A tryptophan sits beside a methionine on a loop of this target, amid a site built largely from helices. The protein is a recombinase from the FCB group of bacteria, possibly just one domain of it, and the binder is a nanobody.

Target sequence: MNDKEYELWKKTVEKIVSENKTILEEFEFWLQTKKLSIKTINNHIFNIDFFINDYLVRYEPIKAKDGAYEIGSFLGDFYIRKAMWASKSSLMENIVSFKKFYTFMVEANKTNIADFHEMKEIIKNEREEWFNSLEQFDSLAFDYEIDKFNKL

Starting nanobody: QVQLVESGGGLVQAGGSLRLSCAASESLDSLDSVGWFRQAPGPEREFVATIVFFGDSTYYRNSVKGRFTISRDNAKNTVYLQMNNMKPEDTAVYYCAADGEEDHDPRGDLYYWGQGTQVTVSS

Predicted structure:
Amino acid sequence: MNDKEYELWKKTVEKIVSENKTILEEFEFWLQTKKLSIKTINNHIFNIDFFINDYLVRYEPIKAKDGAYEIGSFLGDFYIRKAMWASKSSLMENIVSFKKFYTFMVEANKTNIADFHEMKEIIKNEREEWFNSLEQFDSLAFDYEIDKFNKL
Amino acid sequence: QVQLVESGGGLVQAGGSLRLSCAASESLDSLDSVGWFRQAPGPEREFVATIVFFGDSTYYRNSVKGRFTISRDNAKNTVYLQMNNMKPEDTAVYYCAADGEEDHDPRGDLYYWGQGTQVTVSS
């Protein structure tokens, strides 16, 4: 990537992140109408913030409205490798967060309902594989580190 | 290869504070994230906090939110964990971990670990 391409990419990311801030504020307000605890709301905002601001804009920038079908590459790969806090429980919570967020996005006319239905099909067909991948990664990450120290 | 050195551990009374340091052998700009894990007596390390350098996003284990703060100093290649209002259950060996830039090599997908620093919180 040359300097001009990098600067254009950077400006695109900055614009999307700014838009995402507004979307997250609207989503938080929407969650408040659902009789959820403040802790639960904060967890959903945290999960979606990481997805839209750390994943969707990391490479080829993707707007939040277009991210529904990225759930598989996110929860099945990126989240497992790059979220140091990842666990089976947080992966399950992310699935709930995605369903709530894209429900909000459809209701707000920001995401079409066909993308939401596709996302639900991805979850149905792939979620068990995501949990298996997380377990495999955790096993390798800690076992490799132990073996490295023991080989001294 | 990144080497990490933790420091700042010790003995503290409940309600007290400590600051841990994680000094990296390379510029923090060459890393995706640095985080802290801890291991109490028992088999498993648990996540504590991380800073993701893309955007300076910070993430915390729920039991430490509001008490612990992760931060960085690029000039010193150092990540800090400020631990306030400490509790006996925070007693553990604390490990710094780093994740490099995106790499599809299986070995590049693993974290780099420090040797750990002991934190003991007396009741």

Numbering runs sequentially along each chain, without an antibody scheme. The loop pair is the target's Met84 and Trp85, with its positively charged Arg81 and Lys82 just before them. Every structure and every effect on binding here comes from computation, not experiment. Each round makes its swaps in the nanobody, starting from the running best.

## Round 1: position 54

Which way does predicted affinity move with p.Phe54Val? Downward. In CDR2, the nanobody's Phe54 rests against the target's Trp9, Asp54 and Val57. The valine variant cannot be placed on the target with confidence, so its contacts are unknown. Valine is also hydrophobic, but probably too short to cover what the ring covers. The starting design remains the running best.

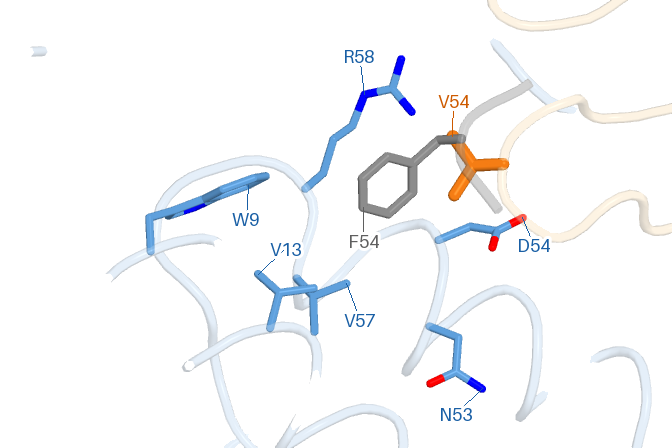
The p.Phe54Val swap near target Trp9, Asp54 and Val57, with the old side chain gray, the new one orange and target residues blue. These views use one predicted model apiece and draw its polar contacts as dashes; the text goes by what most predictions agree on, which may be fewer bonds.

## Round 2: position 59

Where does the p.Tyr59Asp variant land relative to the running best? Far below it, in predicted binding. The nanobody's Tyr59, also in CDR2, lies against the target's Phe46, Phe50 and Trp85. With aspartate, no reliable binding arrangement emerges. A small charged group is presumably a poor partner for an aromatic patch, since burying it means giving up water. Tyrosine stays.

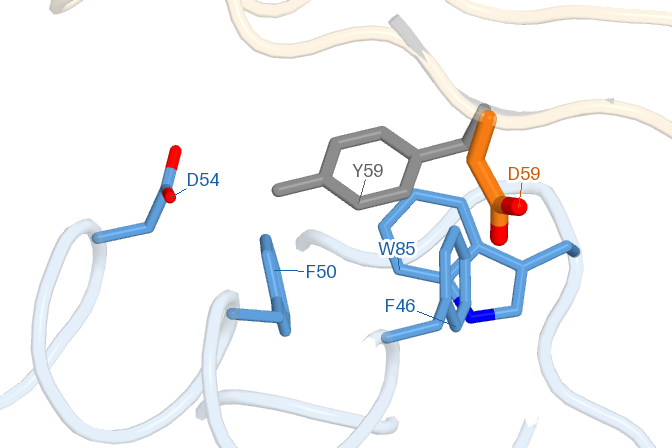
The p.Tyr59Asp variant laid onto the earlier design's pose, beside target Phe46, Phe50 and Trp85.

## Round 3: position 105

Does the p.Asp105Phe variant outperform the running best? It does, according to the prediction. Asp105 in CDR3 has no lasting contact with the target, whereas phenylalanine reaches the target's Phe137. That new aromatic contact seems to outweigh the loss of a hydrogen bond between the nanobody's Glu102 and the target's Tyr59. The swap is carried forward.

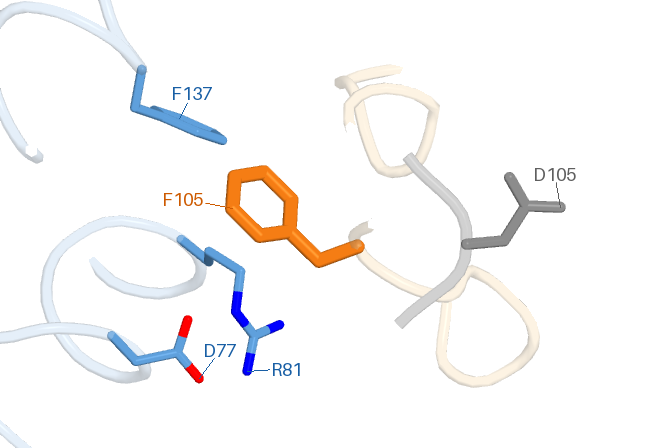
The p.Asp105Phe swap, with the old binder laid onto the new pose, near target Asp77, Arg81 and Phe137.

## Round 4: position 59

Does modelled binding survive p.Tyr59Gly intact? No, it weakens sharply. In the running best, the nanobody's Tyr59 covers the target's Phe46 and Trp85, and with glycine the complex becomes too uncertain to read. Glycine adds no charge, so losing the side chain seems to be damaging in itself, perhaps along with a floppier backbone. The swap is dropped.

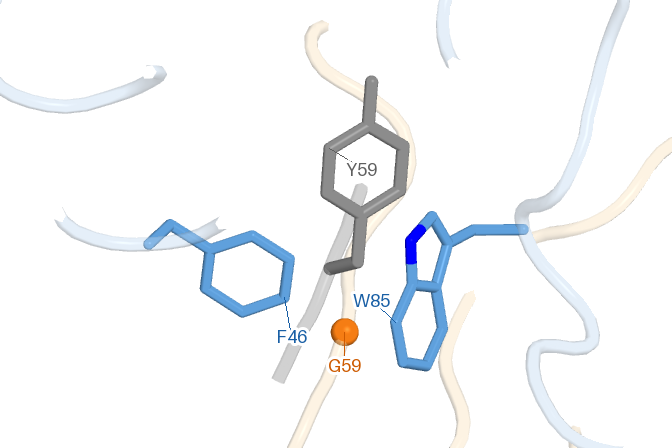
The p.Tyr59Gly swap beside target Phe46 and Trp85.

## Round 5: position 54

After p.Phe54Asp, is the nanobody predicted to bind more or less avidly? Less avidly, it seems. Its Phe54 here touches the target's Trp9, Asp54, Val57 and Arg58, while the variant has no trustworthy pose. An aspartate could in principle pair with that arginine, but it gives up the ring's nonpolar surface and may be repelled by the target's own aspartate. Phenylalanine stays.

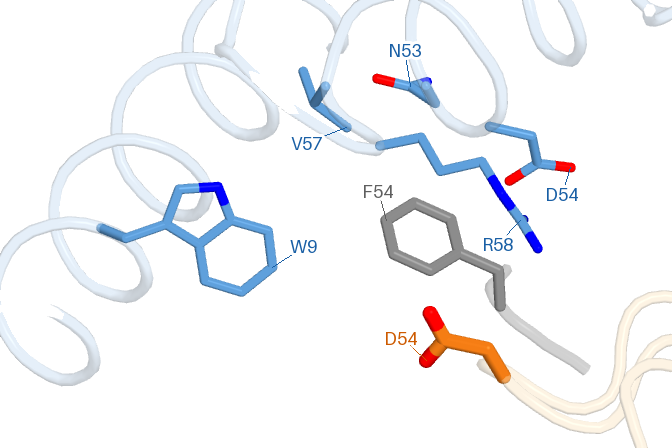
The p.Phe54Asp swap among target Trp9, Asp54, Val57 and Arg58.

## Round 6: position 99

Would the nanobody bind better or worse after p.Asp99Asn? Better, by the computation. Asp99 in CDR3 lies against the target's Lys82 and forms a salt bridge with it. Asparagine instead hydrogen bonds to the backbone of the target's Arg81, plausibly because its amide can donate a hydrogen bond where a carboxylate cannot.

Elsewhere, the nanobody's Phe37 and Tyr111 pick up the target's Phe142, and its Trp113 bonds to the backbone of target Ala141, while its Arg45 leaves target Phe149. This variant becomes the running best.

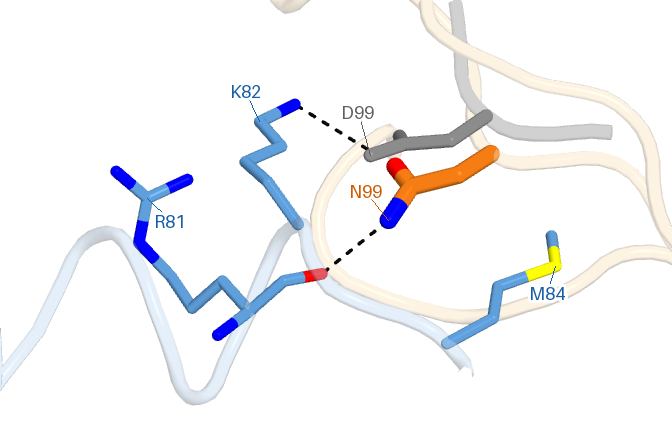
The p.Asp99Asn swap beside target Arg81, Lys82 and Met84.

## Round 7: position 102

In which direction does p.Glu102Asp move predicted affinity? Upward. By now, Glu102 in CDR3 holds no steady contact with the target. Aspartate, one carbon shorter, forms salt bridges with the target's Arg81 and Lys82. The charge is the same, so the gain probably comes from placing it better, on a less flexible side chain. The swap is kept.

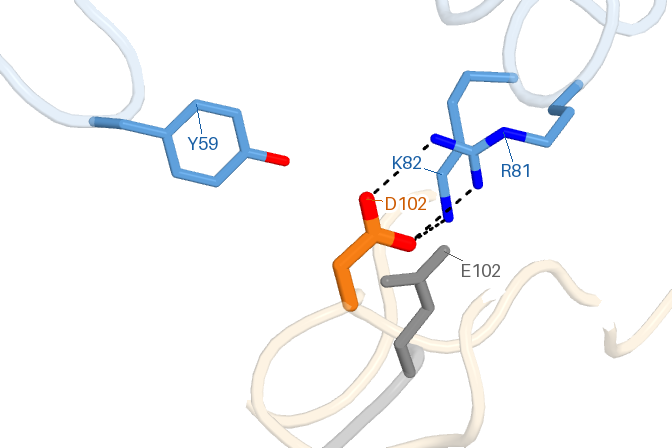
The p.Glu102Asp swap near target Tyr59, Arg81 and Lys82.

## Round 8: position 54

Where does p.Phe54His land against the running best? Below it, in modelled binding. Histidine only grazes the target's Asn53 and Asp54, where phenylalanine lies against Trp9, Asp54, Val57 and Arg58. Contact with the target's Phe142 also passes from the nanobody's Tyr111 to its Arg45. Taken with valine and aspartate, this smaller, more polar ring suggests that the position needs both size and hydrophobicity. Phe54 is retained.

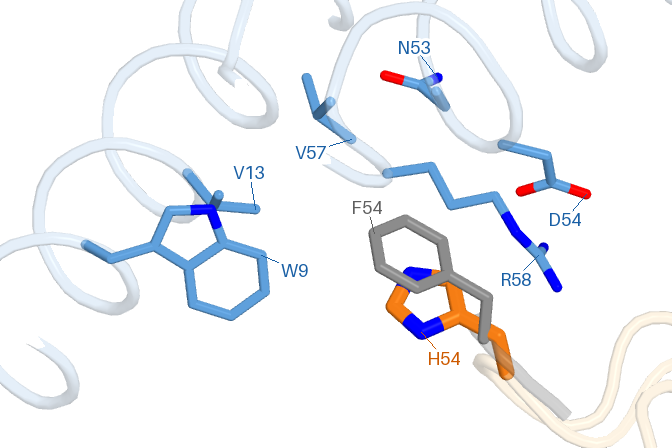
The p.Phe54His swap near target Trp9, Asn53, Asp54, Val57 and Arg58.

## Round 9: position 102

Is it fair to say that p.Asp102Asn outperforms the running best? No, it is predicted to underperform. The CDR3 aspartate's salt bridges to target Arg81 and Lys82 vanish, and asparagine finds no stable replacement. The nanobody's Leu110 also loses target Leu140, and its Trp113 loses the backbone bond to target Ala141. With shape nearly unchanged, charge looks important here, just as glutamate suggests length is. Aspartate stays.

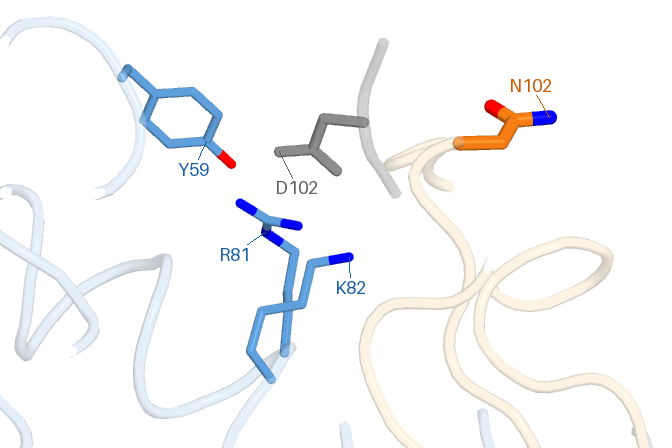
The p.Asp102Asn swap near target Tyr59, Arg81 and Lys82.

## Round 10: position 99

Does binding come through p.Asn99Tyr intact? No, the predicted loss is large. Asn99 in CDR3 hydrogen bonds to the target's backbone at Arg81 and Lys82. Tyrosine leans on both residues but makes no such bonds, and the nanobody's Tyr111 loses target Phe142. The spot appears to suit a compact hydrogen bond donor better than either a bulky ring or an acid. The running best is unchanged.

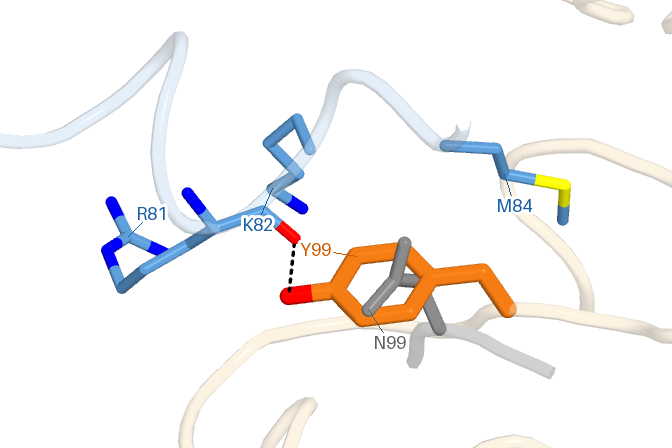
The p.Asn99Tyr swap beside target Arg81, Lys82 and Met84.

## Round 11: position 110

With p.Leu110Arg, should the nanobody bind more or less avidly? Less avidly, the prediction says. Leu110 in CDR3 nestles against the target's Phe137, Leu140 and Ala141. Arginine keeps the latter two and adds a hydrogen bond to the Leu140 backbone, but no longer touches Phe137. That bond probably does not repay the cost of putting a charge on a greasy surface. Leucine stays.

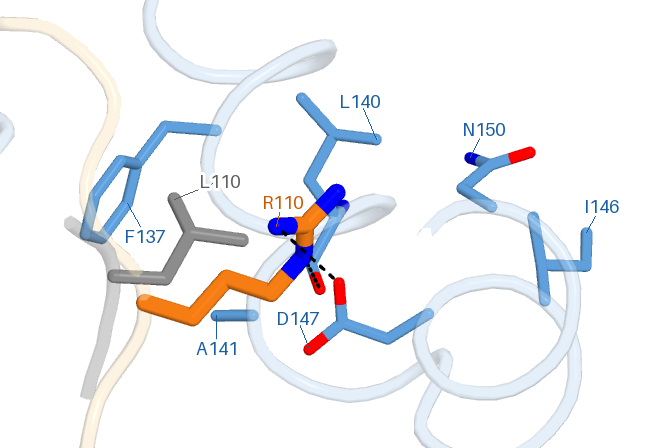
The p.Leu110Arg swap against target Phe137, Leu140 and Ala141.

## Round 12: positions 32 and 111

Would binding be better or worse after p.Asp32Met/p.Tyr111Arg? Neither, it is expected to be similar. In CDR1, Asp32 forms salt bridges with the target's Arg58 and Lys82, while methionine simply rests against them and Phe78. In CDR3, arginine keeps Tyr111's contacts with target Met84 and Phe137, loses Phe142 and bonds to the Arg81 backbone.

The whole pose shifts too. Among other changes, the nanobody's Glu101 pairs with target Arg58, and its Phe54 leaves target Trp9. Gains and losses may cancel, but the effects of the two swaps cannot be separated. Neither is kept.

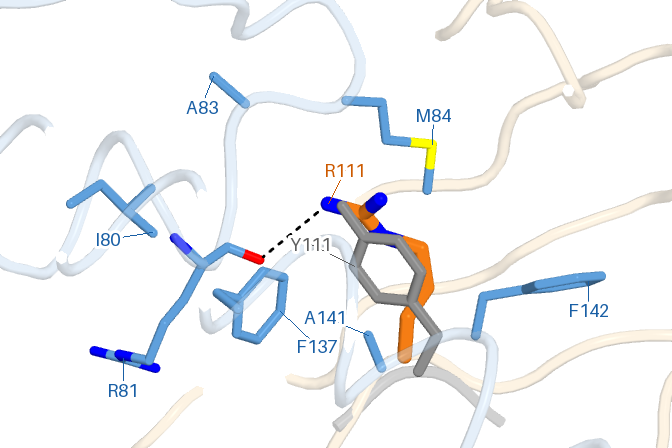
The p.Tyr111Arg swap near target Arg81, Met84, Phe137 and Phe142.

## Round 13: position 55

Which way does p.Gly55Leu push computed affinity? Upward. Gly55 in CDR2 makes no consistent contact, while leucine settles against the target's Asn53. The nanobody's Asn99 also gains a hydrogen bond to target Lys82. The new side chain likely extends the contact surface next to the nanobody's Phe54. This is the new running best.

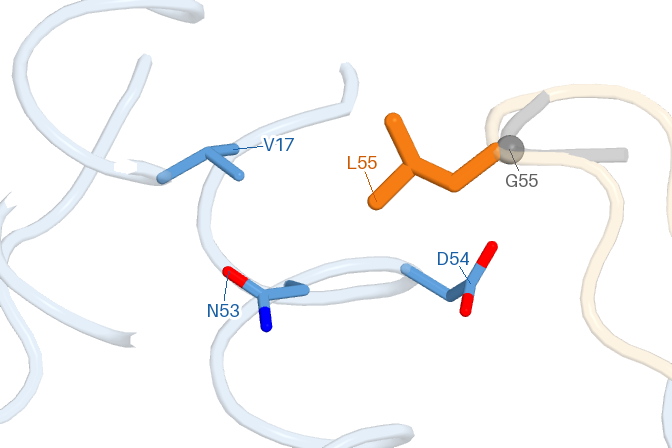
The p.Gly55Leu swap near target Val17, Asn53 and Asp54.

## Round 14: position 59

Where does p.Tyr59Leu stand relative to the running best? On par, in predicted binding. Leucine covers the target's Phe46 and Trp85 as the CDR2 tyrosine does, although the nanobody's Phe37 loses target Phe142 and its Thr50 loses target Met84. Set beside aspartate and glycine, this implies that hydrophobic bulk matters more here than aromaticity. With nothing gained, tyrosine stays.

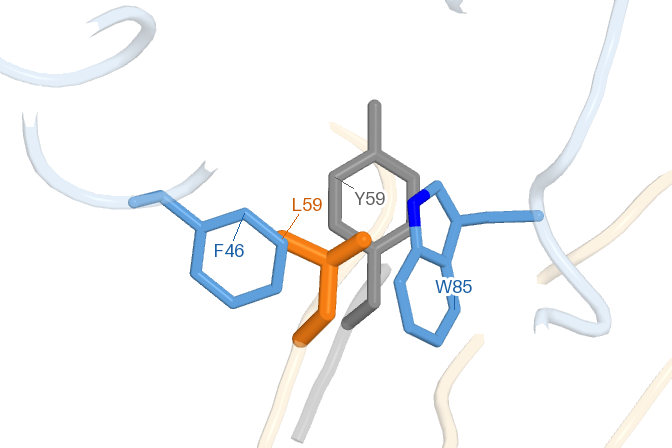
The p.Tyr59Leu swap beside target Phe46 and Trp85.

## Round 15: position 110

Does the p.Leu110Ile variant outperform the running best? No, its modelled binding is about equal. Both CDR3 side chains touch the target's Leu140 and Ala141, with leucine also reaching Tyr144 in this comparison and isoleucine Phe137. The patch seems to accept either nonpolar shape more readily than it does arginine. Leucine is retained.

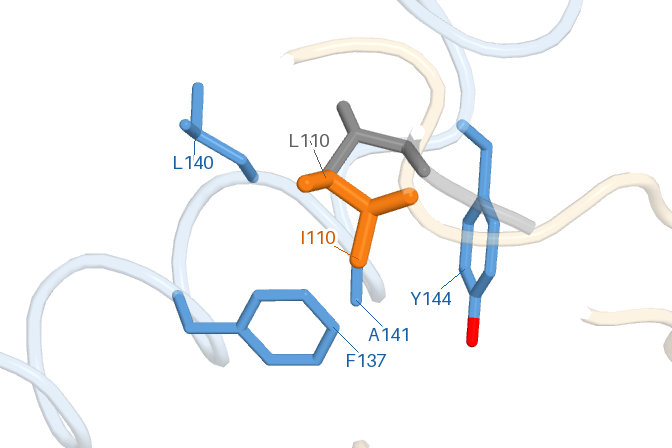
The p.Leu110Ile swap among target Phe137, Leu140, Ala141 and Tyr144.

## Round 16: position 111

Does predicted binding survive p.Tyr111Ala intact? No, it weakens. Tyr111 in CDR3 lies on the target's Met84 and Phe137, and alanine keeps hold of neither. The pose moves, separating the nanobody's Asn99 from target Lys82 and its Phe37 from target Phe142. A side chain long enough to reach Met84 may help seat the surrounding interface. The swap is discarded.

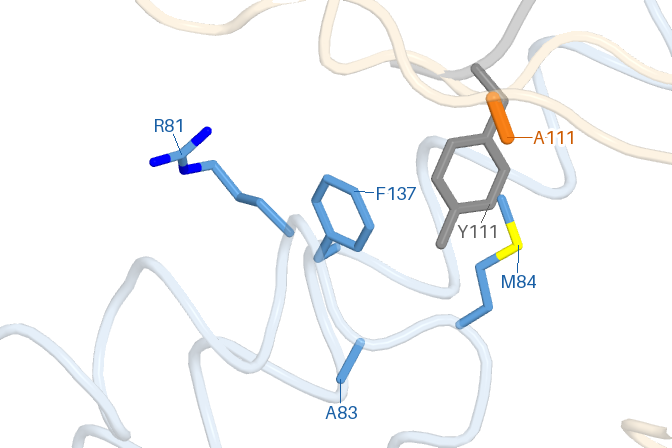
The p.Tyr111Ala swap near target Met84 and Phe137.

## Round 17: position 97

After p.Ala97Thr, does the nanobody bind more or less avidly? Apparently neither, as computed binding looks unchanged. Ala97, at the base of CDR3, just brushes the target's Met84. Threonine makes fuller contact, but the nanobody's Leu110 loses target Leu140, which may offset it. Alanine stays.

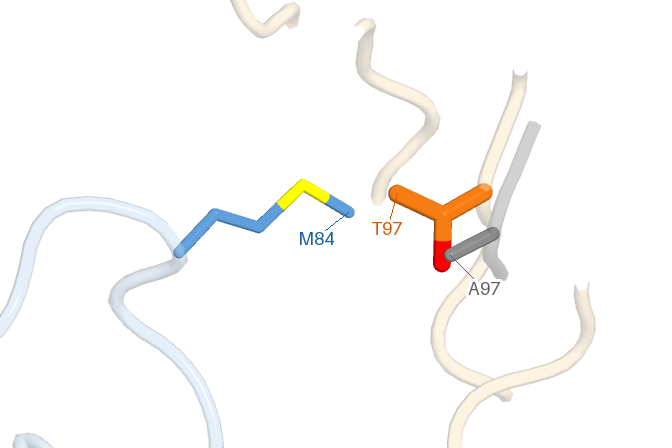
The p.Ala97Thr swap beside target Met84.

## Round 18: positions 107 and 111

Would the nanobody bind better or worse after p.Arg107Phe/p.Tyr111Ile? Better, the prediction says. Both positions are in CDR3. Arg107 has no steady partner, whereas phenylalanine lies against the target's Arg81, perhaps helped by the removal of a like charge. Isoleucine keeps Tyr111's contact with target Met84 but gives up Phe137.

The nanobody's Phe37 trades target Phe142 for Trp85, its Phe47 trades target Met84 for Phe46, and its Val52 gains target Asp54. Its Asp32 loses the salt bridge to target Lys82. Neither swap is tested alone, so the credit goes to the pair, and both are kept.

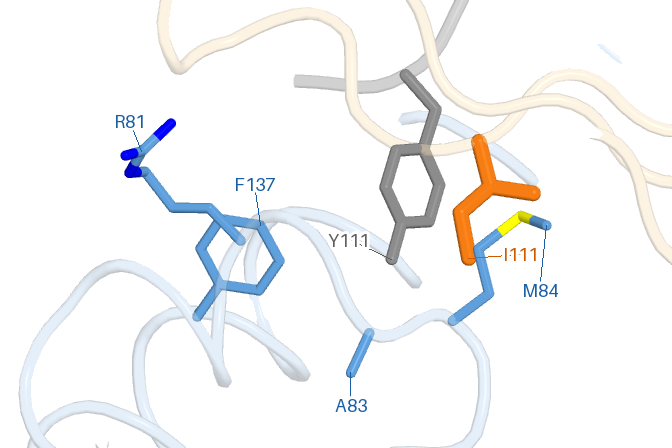
The p.Tyr111Ile swap near target Arg81, Met84 and Phe137.

## What the target wants

The best design overall carries p.Gly55Leu/p.Asp99Asn/p.Glu102Asp/p.Asp105Phe/p.Arg107Phe/p.Tyr111Ile. It is predicted to bind far better than the start, with a confidently modelled interface.

Final nanobody: QVQLVESGGGLVQAGGSLRLSCAASESLDSLDSVGWFRQAPGPEREFVATIVFFLDSTYYRNSVKGRFTISRDNAKNTVYLQMNNMKPEDTAVYYCAANGEDDHFPFGDLIYWGQGTQVTVSS

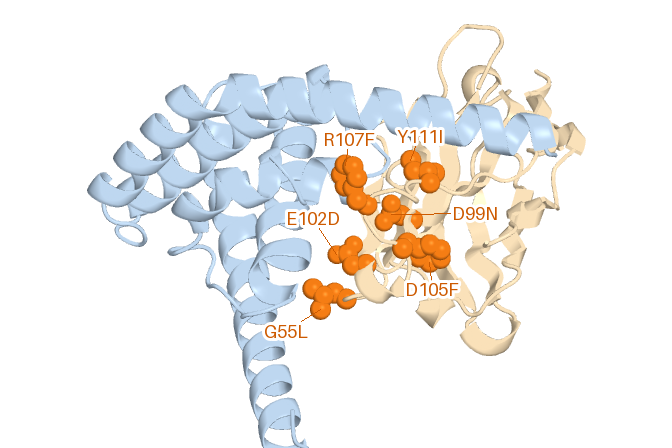
The whole final complex, with the target pale blue, the nanobody pale orange and side chains that differ from the start as orange spheres.

The predictions favor hydrophobic bulk in CDR2. That means phenylalanine at 54 against the target's Trp9, Val57 and Arg58, leucine at 55 against its Val17 and Asn53, and tyrosine or leucine at 59 over its Phe46. The nanobody's Phe37, Phe47 and Thr50 cover the target's Trp85, though no round varies them.

Around the target's Arg81 and Lys82, the predictions favor precisely placed polar groups from CDR3: a small neutral amide at 99 and a short acid at 102. Further along, they favor leucine or isoleucine at 110 by the target's Ala141, and a side chain at 111 that reaches its Met84, with isoleucine there supported only alongside phenylalanine at 107. Phenylalanine at 105 helps when introduced, but has no steady contact in the final model, so its lasting role is unclear.

The swaps to avoid, on these predictions, are smaller or more polar residues at 54, aspartate or glycine at 59, a bulky ring at 99, loss of the charge at 102, arginine at 110 and alanine at 111.